# Side-chain replacements in a minibinder against an FeS cluster biogenesis protein

The target, an FeS cluster biogenesis domain-containing protein from Pseudomonadota, is represented by this sequence: MLMLTDKARDTLIRLMTGSDEPLTGLKLAVDSGGCSGLQYAMALIGKPFEDDIVVDCDGTRIYVDPQSAGILNGTTIDYVESIGASGFIFDNPNAAHKCACGKSFAA

The starting design is an 85-residue minibinder: NKLHKEKIWLVLQLSPKQKRWIILELERINGYWEIRVDGRLVERKRVSRKEGIRLMYRVFKYLKKKYGIKFAFNDKKFFKELENQ

Structure prediction before any mutation:
């Protein structure tokens, strides 16, 4: 289960405008990242990959990388603008903030 | 006769703590494949879709190395699957 804020949804709609692909959606994955915290990758693509899990978030299709599905569960995706940069923020309840022995990870 | 449009973009996270991103775009415009980094055009070529995606992969690898980005997808598999769409 994934959630989009209004800002994230509006931004994704803007990025999808002008696409002729009927299945255009957001492909999403996450990796544990070690002490650097979770590392996200997202892509706007025309079709899901073969094994992708397709999730409908209030009219927006999200293609979840199957290896990431457990870690992504319950994540809220937001969008922010700052001077010199814009980007998506992931609020993930499955993130851990501890770094104990070099095998820990944080969000 | 309708112009086919295709756009692929990646959000490359620089640092989880700083919440900073680079946006890498590949877009087909009037027979050209254009590559943009944070909106700035860096490549424009009249090539096949497969060649355009390979060019995007080279730019991606440059950015990954330059900024120390860890990409959550498998790099080779991700770009290979894009080529085959």
């Amino acid at each position: 289960m994934l959630m989009l804020t209004d800002k994230a949804r509006d931004t994704l709609i803007r990025l999808m405008t002008g696409s002729d692909e009927p299945l255009t959606g957001l492909k999403l994955a996450v990796d544990s990242g070690g002490c650097s915290g979770l590392q996200y990758a997202m892509a706007l693509i025309g079709k899901p990959f073969e094994d992708d899990i397709v999730v409908d978030c209030d009219g927006t299709r999200i293609y979840v990388d199957p290896q990431s599905a457990g870690i992504l569960n319950g994540t809220t995706i937001d969008y922010v603008e700052s001077i010199g940069a814009s980007g998506f923020i992931f609020d993930n309840p499955n993130a851990a903030h501890k770094c104990a022995c070099g095998k820990s990870f944080a969000a | 006769n309708k112009l086919h449009k295709e756009k692929i973009w990646l959000v490359l996270q620089l640092s989880p703590k700083q919440k900073r991103w680079i946006i890498l775009e590949l877009e087909r415009i009037n027979g050209y494949w254009e590559i943009r980094v944070d909106g700035r055009l860096v490549e424009r070529k009249r090539v096949s879709r497969k060649e355009g995606i390979r060019l995007m992969y080279r730019v991606f690898k440059y950015l990954k190395k330059k900024y120390g980005i860890k990409f959550a997808f498998n790099d080779k598999k991700f770009f290979k699957e894009l080529e085959n769409q």

The site consists of several target strands, flanked by a helix carrying L15 and an acidic loop carrying D20 and E21. The binder's first strand pairs with the target backbone at M42 and L44, its second strand meets target F88, and a later loop and helix cover target K27, A29 and F49. All structures and effects described here are computed by structure prediction rather than measured.

## Design 1: P16D+Q85I

Both replacements fall in binder loops. P16 rests against target S36, G37 and Q39, while Q85 touches target K47 and hydrogen-bonds to its backbone. Predicted binding is reduced, and the starting design is kept. The complex cannot be modelled reliably, so contacts offer no explanation, although losing either proline's rigidity or glutamine's hydrogen bond could contribute.

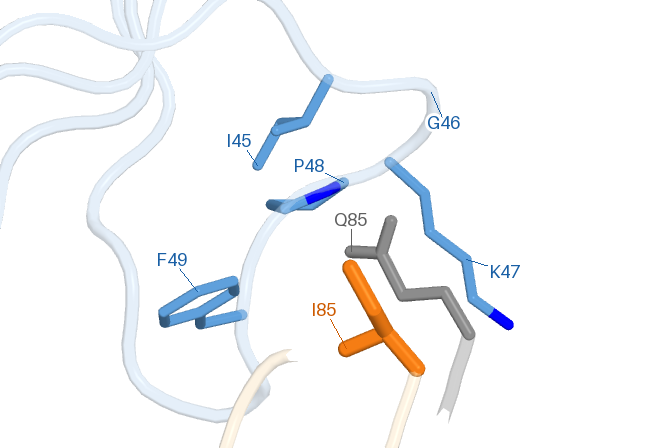
Q85I beside target residues I45 to F49, with the old side chain in gray, the new one in orange and the target in blue. Here and below, any dashes link polar atoms that lie close in one sampled model; the discussion ignores those that don't recur across predictions.

## Design 2: W9I+V11L

On the binder's first strand, W9 contacts target L15, L26, M42, L44 and F88, and V11 contacts M42. The calculation strongly favors the pair, which becomes the best design so far. I9 touches target L23 and L44, L11 reaches L15 as well as M42, and both backbone hydrogen bonds persist. Two medium aliphatic side chains may fit this hydrophobic surface better than a bulky ring beside a small valine, though neither can be credited alone.

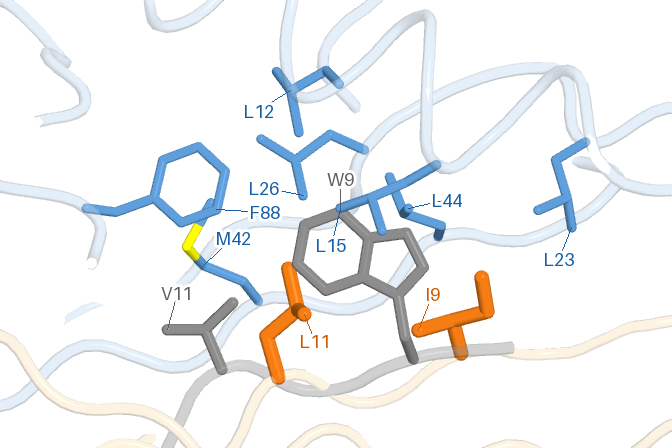
W9I+V11L among target L15, L23, M42, L44 and F88.

## Design 3: E6Y+I9L

Along the same strand, E6 has no consistent partner, whereas I9 lies against target L23 and L44. This variant is predicted to bind more weakly and is set aside. Y6 only grazes target E21, and L9 keeps L44 but loses L23. Isoleucine's branching near the backbone may suit this strand better, but the tyrosine could share the blame.

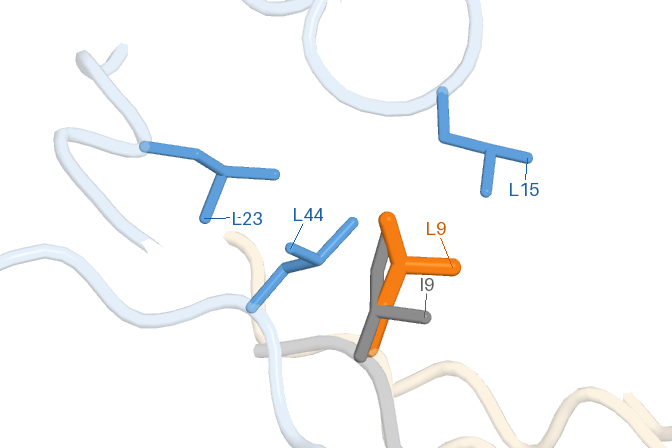
I9L with target L15, L23 and L44.

## Design 4: I9W+F73P

Tryptophan returns in place of I9, next to target L23 and L44, and proline replaces F73, a loop residue covering target K27, L28, A29 and A41. Predicted binding is greatly reduced, and neither is retained. No dependable arrangement of the chains emerges. Proline removes a broad aromatic surface, and tryptophan might crowd binder L11, but both explanations are conjecture.

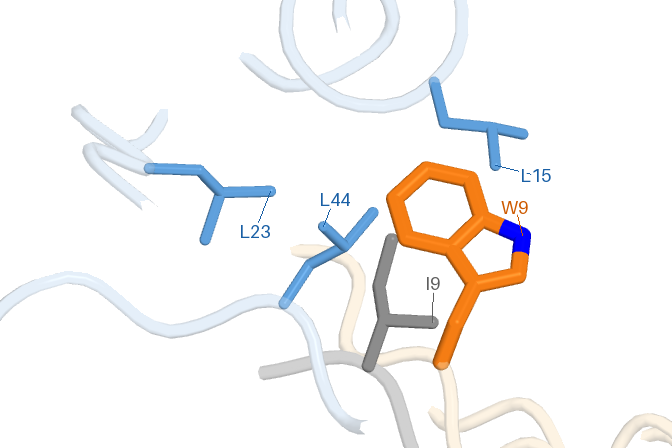
I9W near target L15, L23 and L44.

## Design 5: L11I

Binder L11, which touches target L15 and M42 from the first strand, is exchanged for its isomer. Predicted binding is improved, making this the best design so far. I11 preserves the backbone bond and contact with target M42 and trades L15 for L44 and F88. Since size is unchanged, the gain probably reflects shape: a beta-branched side chain favors strand geometry and fills the patch differently.

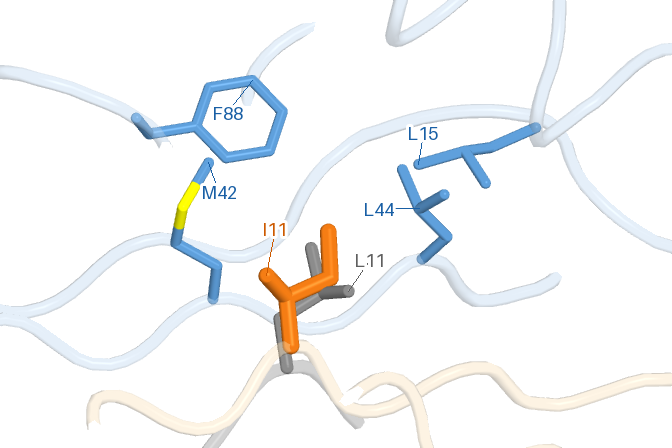
L11I amid target L15, M42, L44 and F88.

## Design 6: I9Y+F73Y

Tyrosine replaces both I9, which meets target L23 and L44, and F73, which spans target K27, L28, A29 and A41. The combination is strongly disfavored by the calculation and is dropped. Y9 keeps the same partners, but Y73 leaves target L28 and A41 for F49 and D65. The added hydroxyl may displace the ring from its nonpolar seat, though a cost at position 9 is also possible.

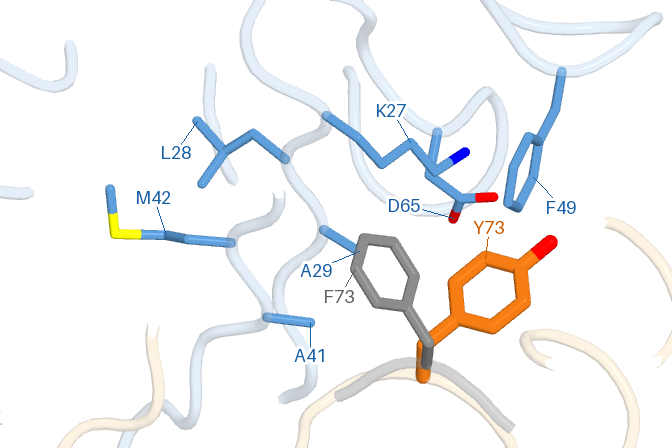
F73Y with target K27, L28, A29, A41, F49 and D65.

## Design 7: Q13F

Q13, further along the binder's first strand, makes only glancing contact with target Y40. With phenylalanine there, the design is predicted to bind much worse and is not pursued. Its placement is too uncertain to interpret. In the starting design Q13 hydrogen-bonds to the backbone of target Y40, which suggests a polar setting ill suited to a large hydrophobic ring.

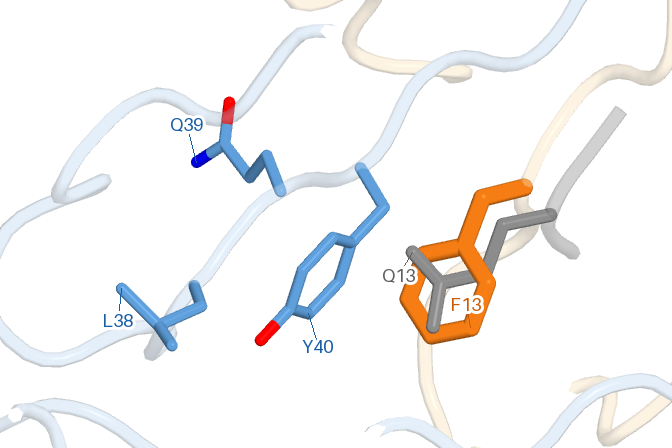
Q13F beside target L38, Q39 and Y40.

## Design 8: K5R+K19R

Two loop lysines of the binder become arginines. K5 forms a salt bridge with target D20, and K19 leans on target I89. The result is predicted to bind more tightly and takes over as the best design so far.

R19 still touches target I89, while R5 hydrogen-bonds to the backbone of target G18 and, through its own backbone, to D20. Binder H4 gains contacts with target D20 and E21, although binder E6 now sits near the like-charged E21. Arginine keeps the positive charge and offers more hydrogen-bond donors, which may help organize this loop; the two replacements are not tested separately.

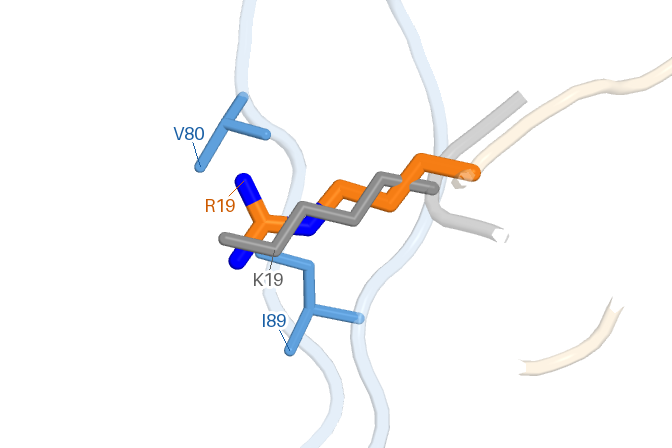
K19R next to target V80 and I89.

## Design 9: A72N+F73P

These loop neighbors lie across the target's strands, A72 against A29, V30, D31, Y40 and A41, and F73 against K27, L28, A29 and A41. Predicted binding falls sharply, so design 8 stands. N72 merely brushes target V30 and D31, and P73 scarcely reaches D31. A larger polar residue followed by a backbone-constraining proline probably prevents the loop from lying flat.

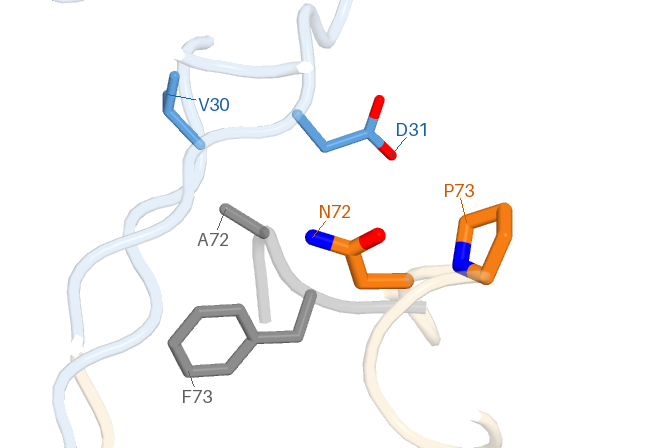
A72N+F73P near target V30 and D31, with the old binder laid onto the new pose.

## Design 10: W21Y+L82I

W21, on the binder's second strand, contacts target M42, G87, F88 and F90; L82, on its second helix, contacts target I45 and F49. The calculation strongly disfavors this pair, which is discarded. The binder shifts, with Y21 hydrogen-bonding to target Y79 and touching S86 and G87, while I82 retains only F49. The new polar contact apparently cannot make up for hydrophobic packing lost at the two positions.

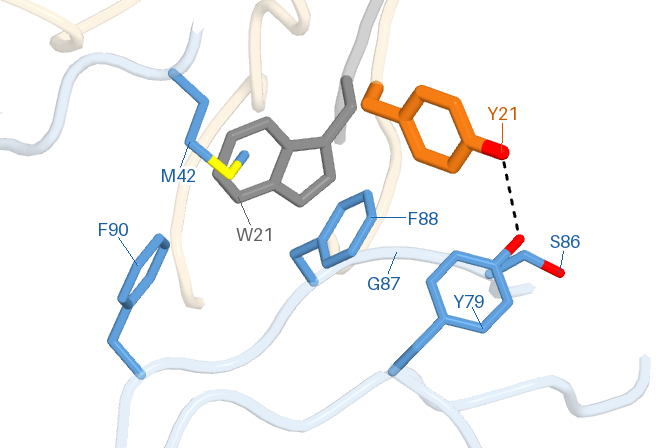
W21Y among target M42, Y79, S86, G87, F88 and F90.

## Design 11: I9Y+I11L

In the best design so far, I9 touches target L15 and L44, and I11 touches target M42 and F88. Replacing both reduces predicted binding, so the isoleucines stay. These contacts and the strand pairing survive, and Y9 gains a hydrogen bond to the backbone of target L15 as binder K7 loses one. The contacts explain little, but the result agrees with the preference for I11 in design 5.

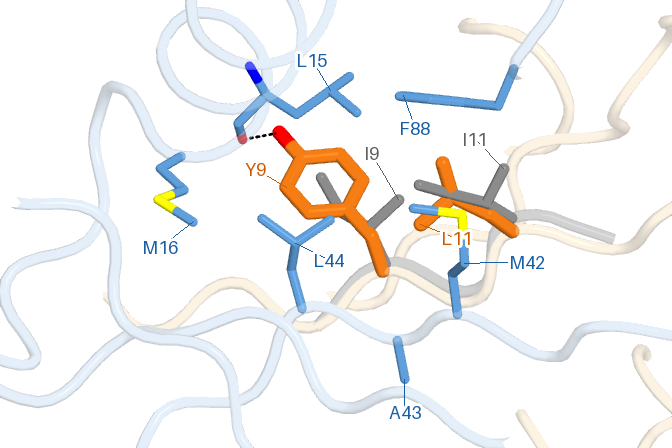
I9Y+I11L with target L15, M42, L44 and F88.

## Design 12: A72V+F73Y

Both binder loop residues grow slightly: A72, nestled among target A29, V30, D31, Y40 and A41, and F73, lying over K27, L28, A29 and A41. The design is predicted to bind far more weakly and is not kept. V72 adds target Q39 to its neighbors, while Y73 again loses L28 and reaches D65. This repetition suggests a poorly accommodated hydroxyl, though valine may also crowd the loop.

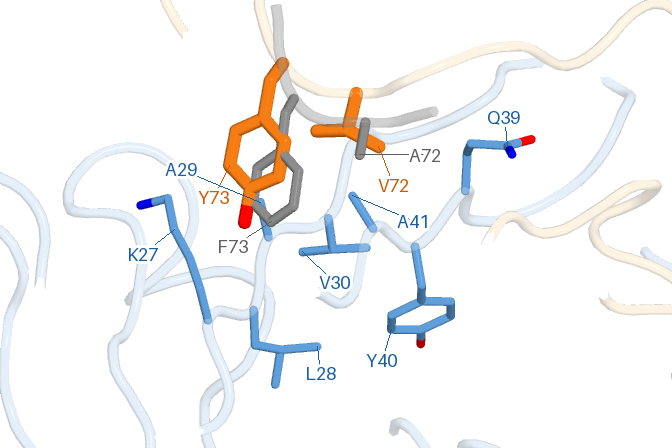
A72V+F73Y against target K27 to V30 and Q39 to A41.

## Design 13: Q85F

The binder's last residue, Q85, hydrogen-bonds to the backbone of target K47 and P48 and touches K47 and F49. Phenylalanine greatly reduces predicted binding, and glutamine is retained. The ring still meets target K47 and F49 but cannot form those bonds, the likely source of the penalty. Distant contacts made by binder H4 and R5 also disappear, so the effect may not be purely local.

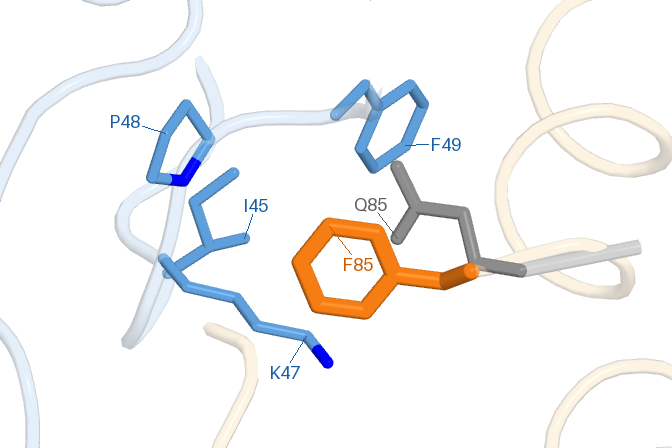
Q85F beside target I45, K47, P48 and F49, with the old binder laid onto the new pose.

## Design 14: W21L+F78M

Two binder aromatics give way to smaller, more flexible residues. W21 lies against target M42, G87, F88 and F90, and F78, in the second helix, against target K27, A43 and F49. Much weaker binding is predicted, leaving design 8 in place. No trustworthy model of the complex is obtained. The broad rings plausibly supply packing that leucine and methionine cannot, but their separate contributions are unknown.

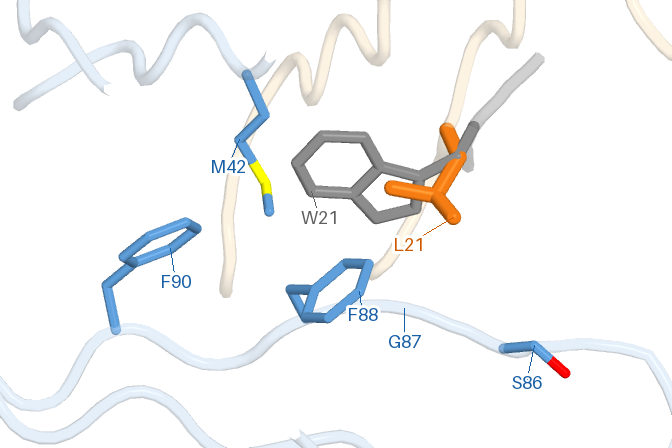
W21L with target M42, S86, G87, F88 and F90.

## Design 15: L10E+L82F

L10 meets target A43 from the binder's first strand, and L82 meets target I45 and F49 from the second helix. This pair is heavily disfavored by the calculation and goes no further. The binder's position is unresolved, so new contacts cannot be assigned. A charge in nonpolar surroundings or an oversized ring on the helix could each be responsible.

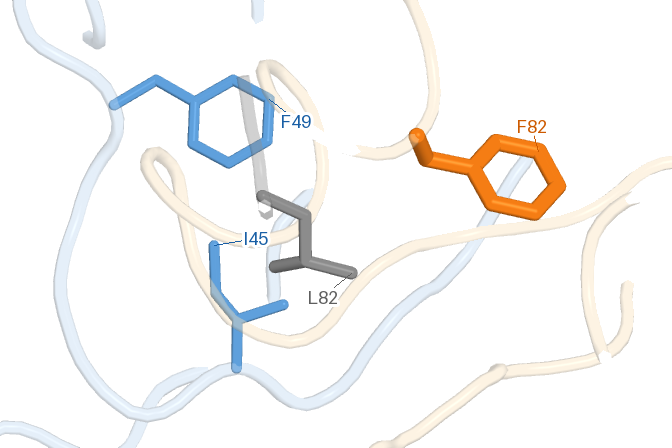
L82F near target I45 and F49, with the variant laid onto the earlier design's pose.

## Design 16: H4K

In the binder's opening loop, H4 touches target D20 and hydrogen-bonds to E21. The lysine variant is predicted to bind worse, so histidine remains. K4 contacts both acidic residues and forms a salt bridge with target E21, which leaves the decline unexplained. An exposed ion pair often yields little, because it competes with water and restrains a flexible side chain.

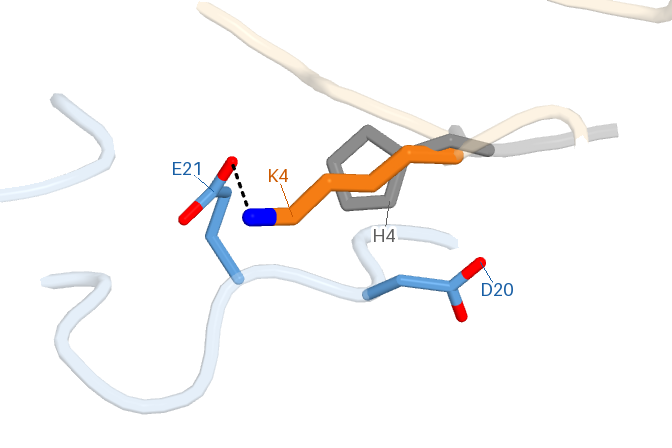
H4K beside target D20 and E21.

## Design 17: I9K+K17L

Binder I9 sits against target L15 and L44, whereas loop residue K17 has no lasting contact with the target. Predicted binding is reduced by a wide margin, and neither replacement is adopted. K9 keeps the strand pairing, touches target L23 and L44 and hydrogen-bonds to the backbone of L15; L17 finds no steady partner. Placing a charge among leucines is a plausible cost, though it is not isolated here.

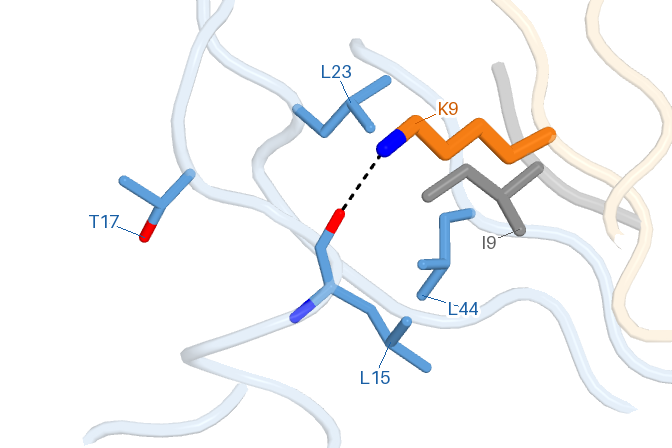
I9K with target L15, T17, L23 and L44.

## The combination K5R+W9I+V11I+K19R

Design 8 is the best overall and is predicted to bind far better than the starting design, with a confidently modelled interface.

Its sequence is: NKLHREKIILILQLSPKQRRWIILELERINGYWEIRVDGRLVERKRVSRKEGIRLMYRVFKYLKKKYGIKFAFNDKKFFKELENQ

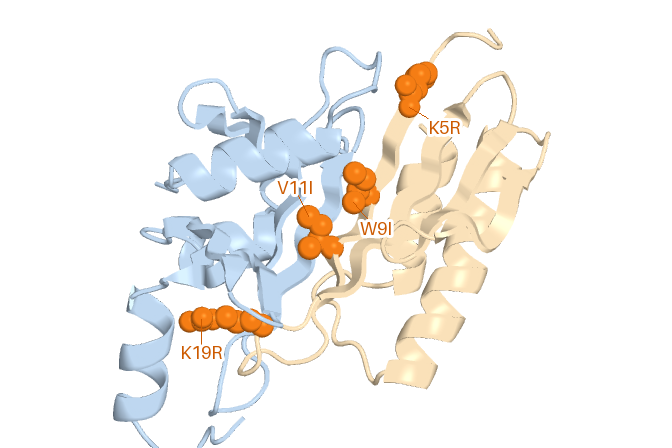
The whole final complex, with the target in pale blue, the binder in pale orange and side chains that differ from the start as orange spheres.

## What the target asks of a binder

The predictions favor a binder strand paired with the target backbone at M42 and L44, presenting medium-sized, beta-branched hydrophobic residues at positions 9 and 11. Isoleucine outperforms leucine at 11 in a direct comparison, while its advantage at 9 rests on paired replacements.

Around that strand, the favored binder places W21 against target M42, F88 and F90, a small A72 and a nonpolar F73 over target A29 and A41, and hydrophobic L10, F78 and L82 along target A43, I45 and F49. At the margins, the calculation prefers side chains able to hydrogen-bond: binder H4, Q13 and Q85, with arginines at 5 and 19 supported as a pair.

Designs are predicted to fare worse when they replace either glutamine with phenylalanine, or when their replacements include a charge at 9 or 10, a smaller residue at 21, a larger one at 72, or proline or tyrosine at 73. In these models, an added salt bridge or hydrogen bond is no guarantee of improvement, and the favored designs combine well-fitted hydrophobic side chains with polar contacts to the target's backbone.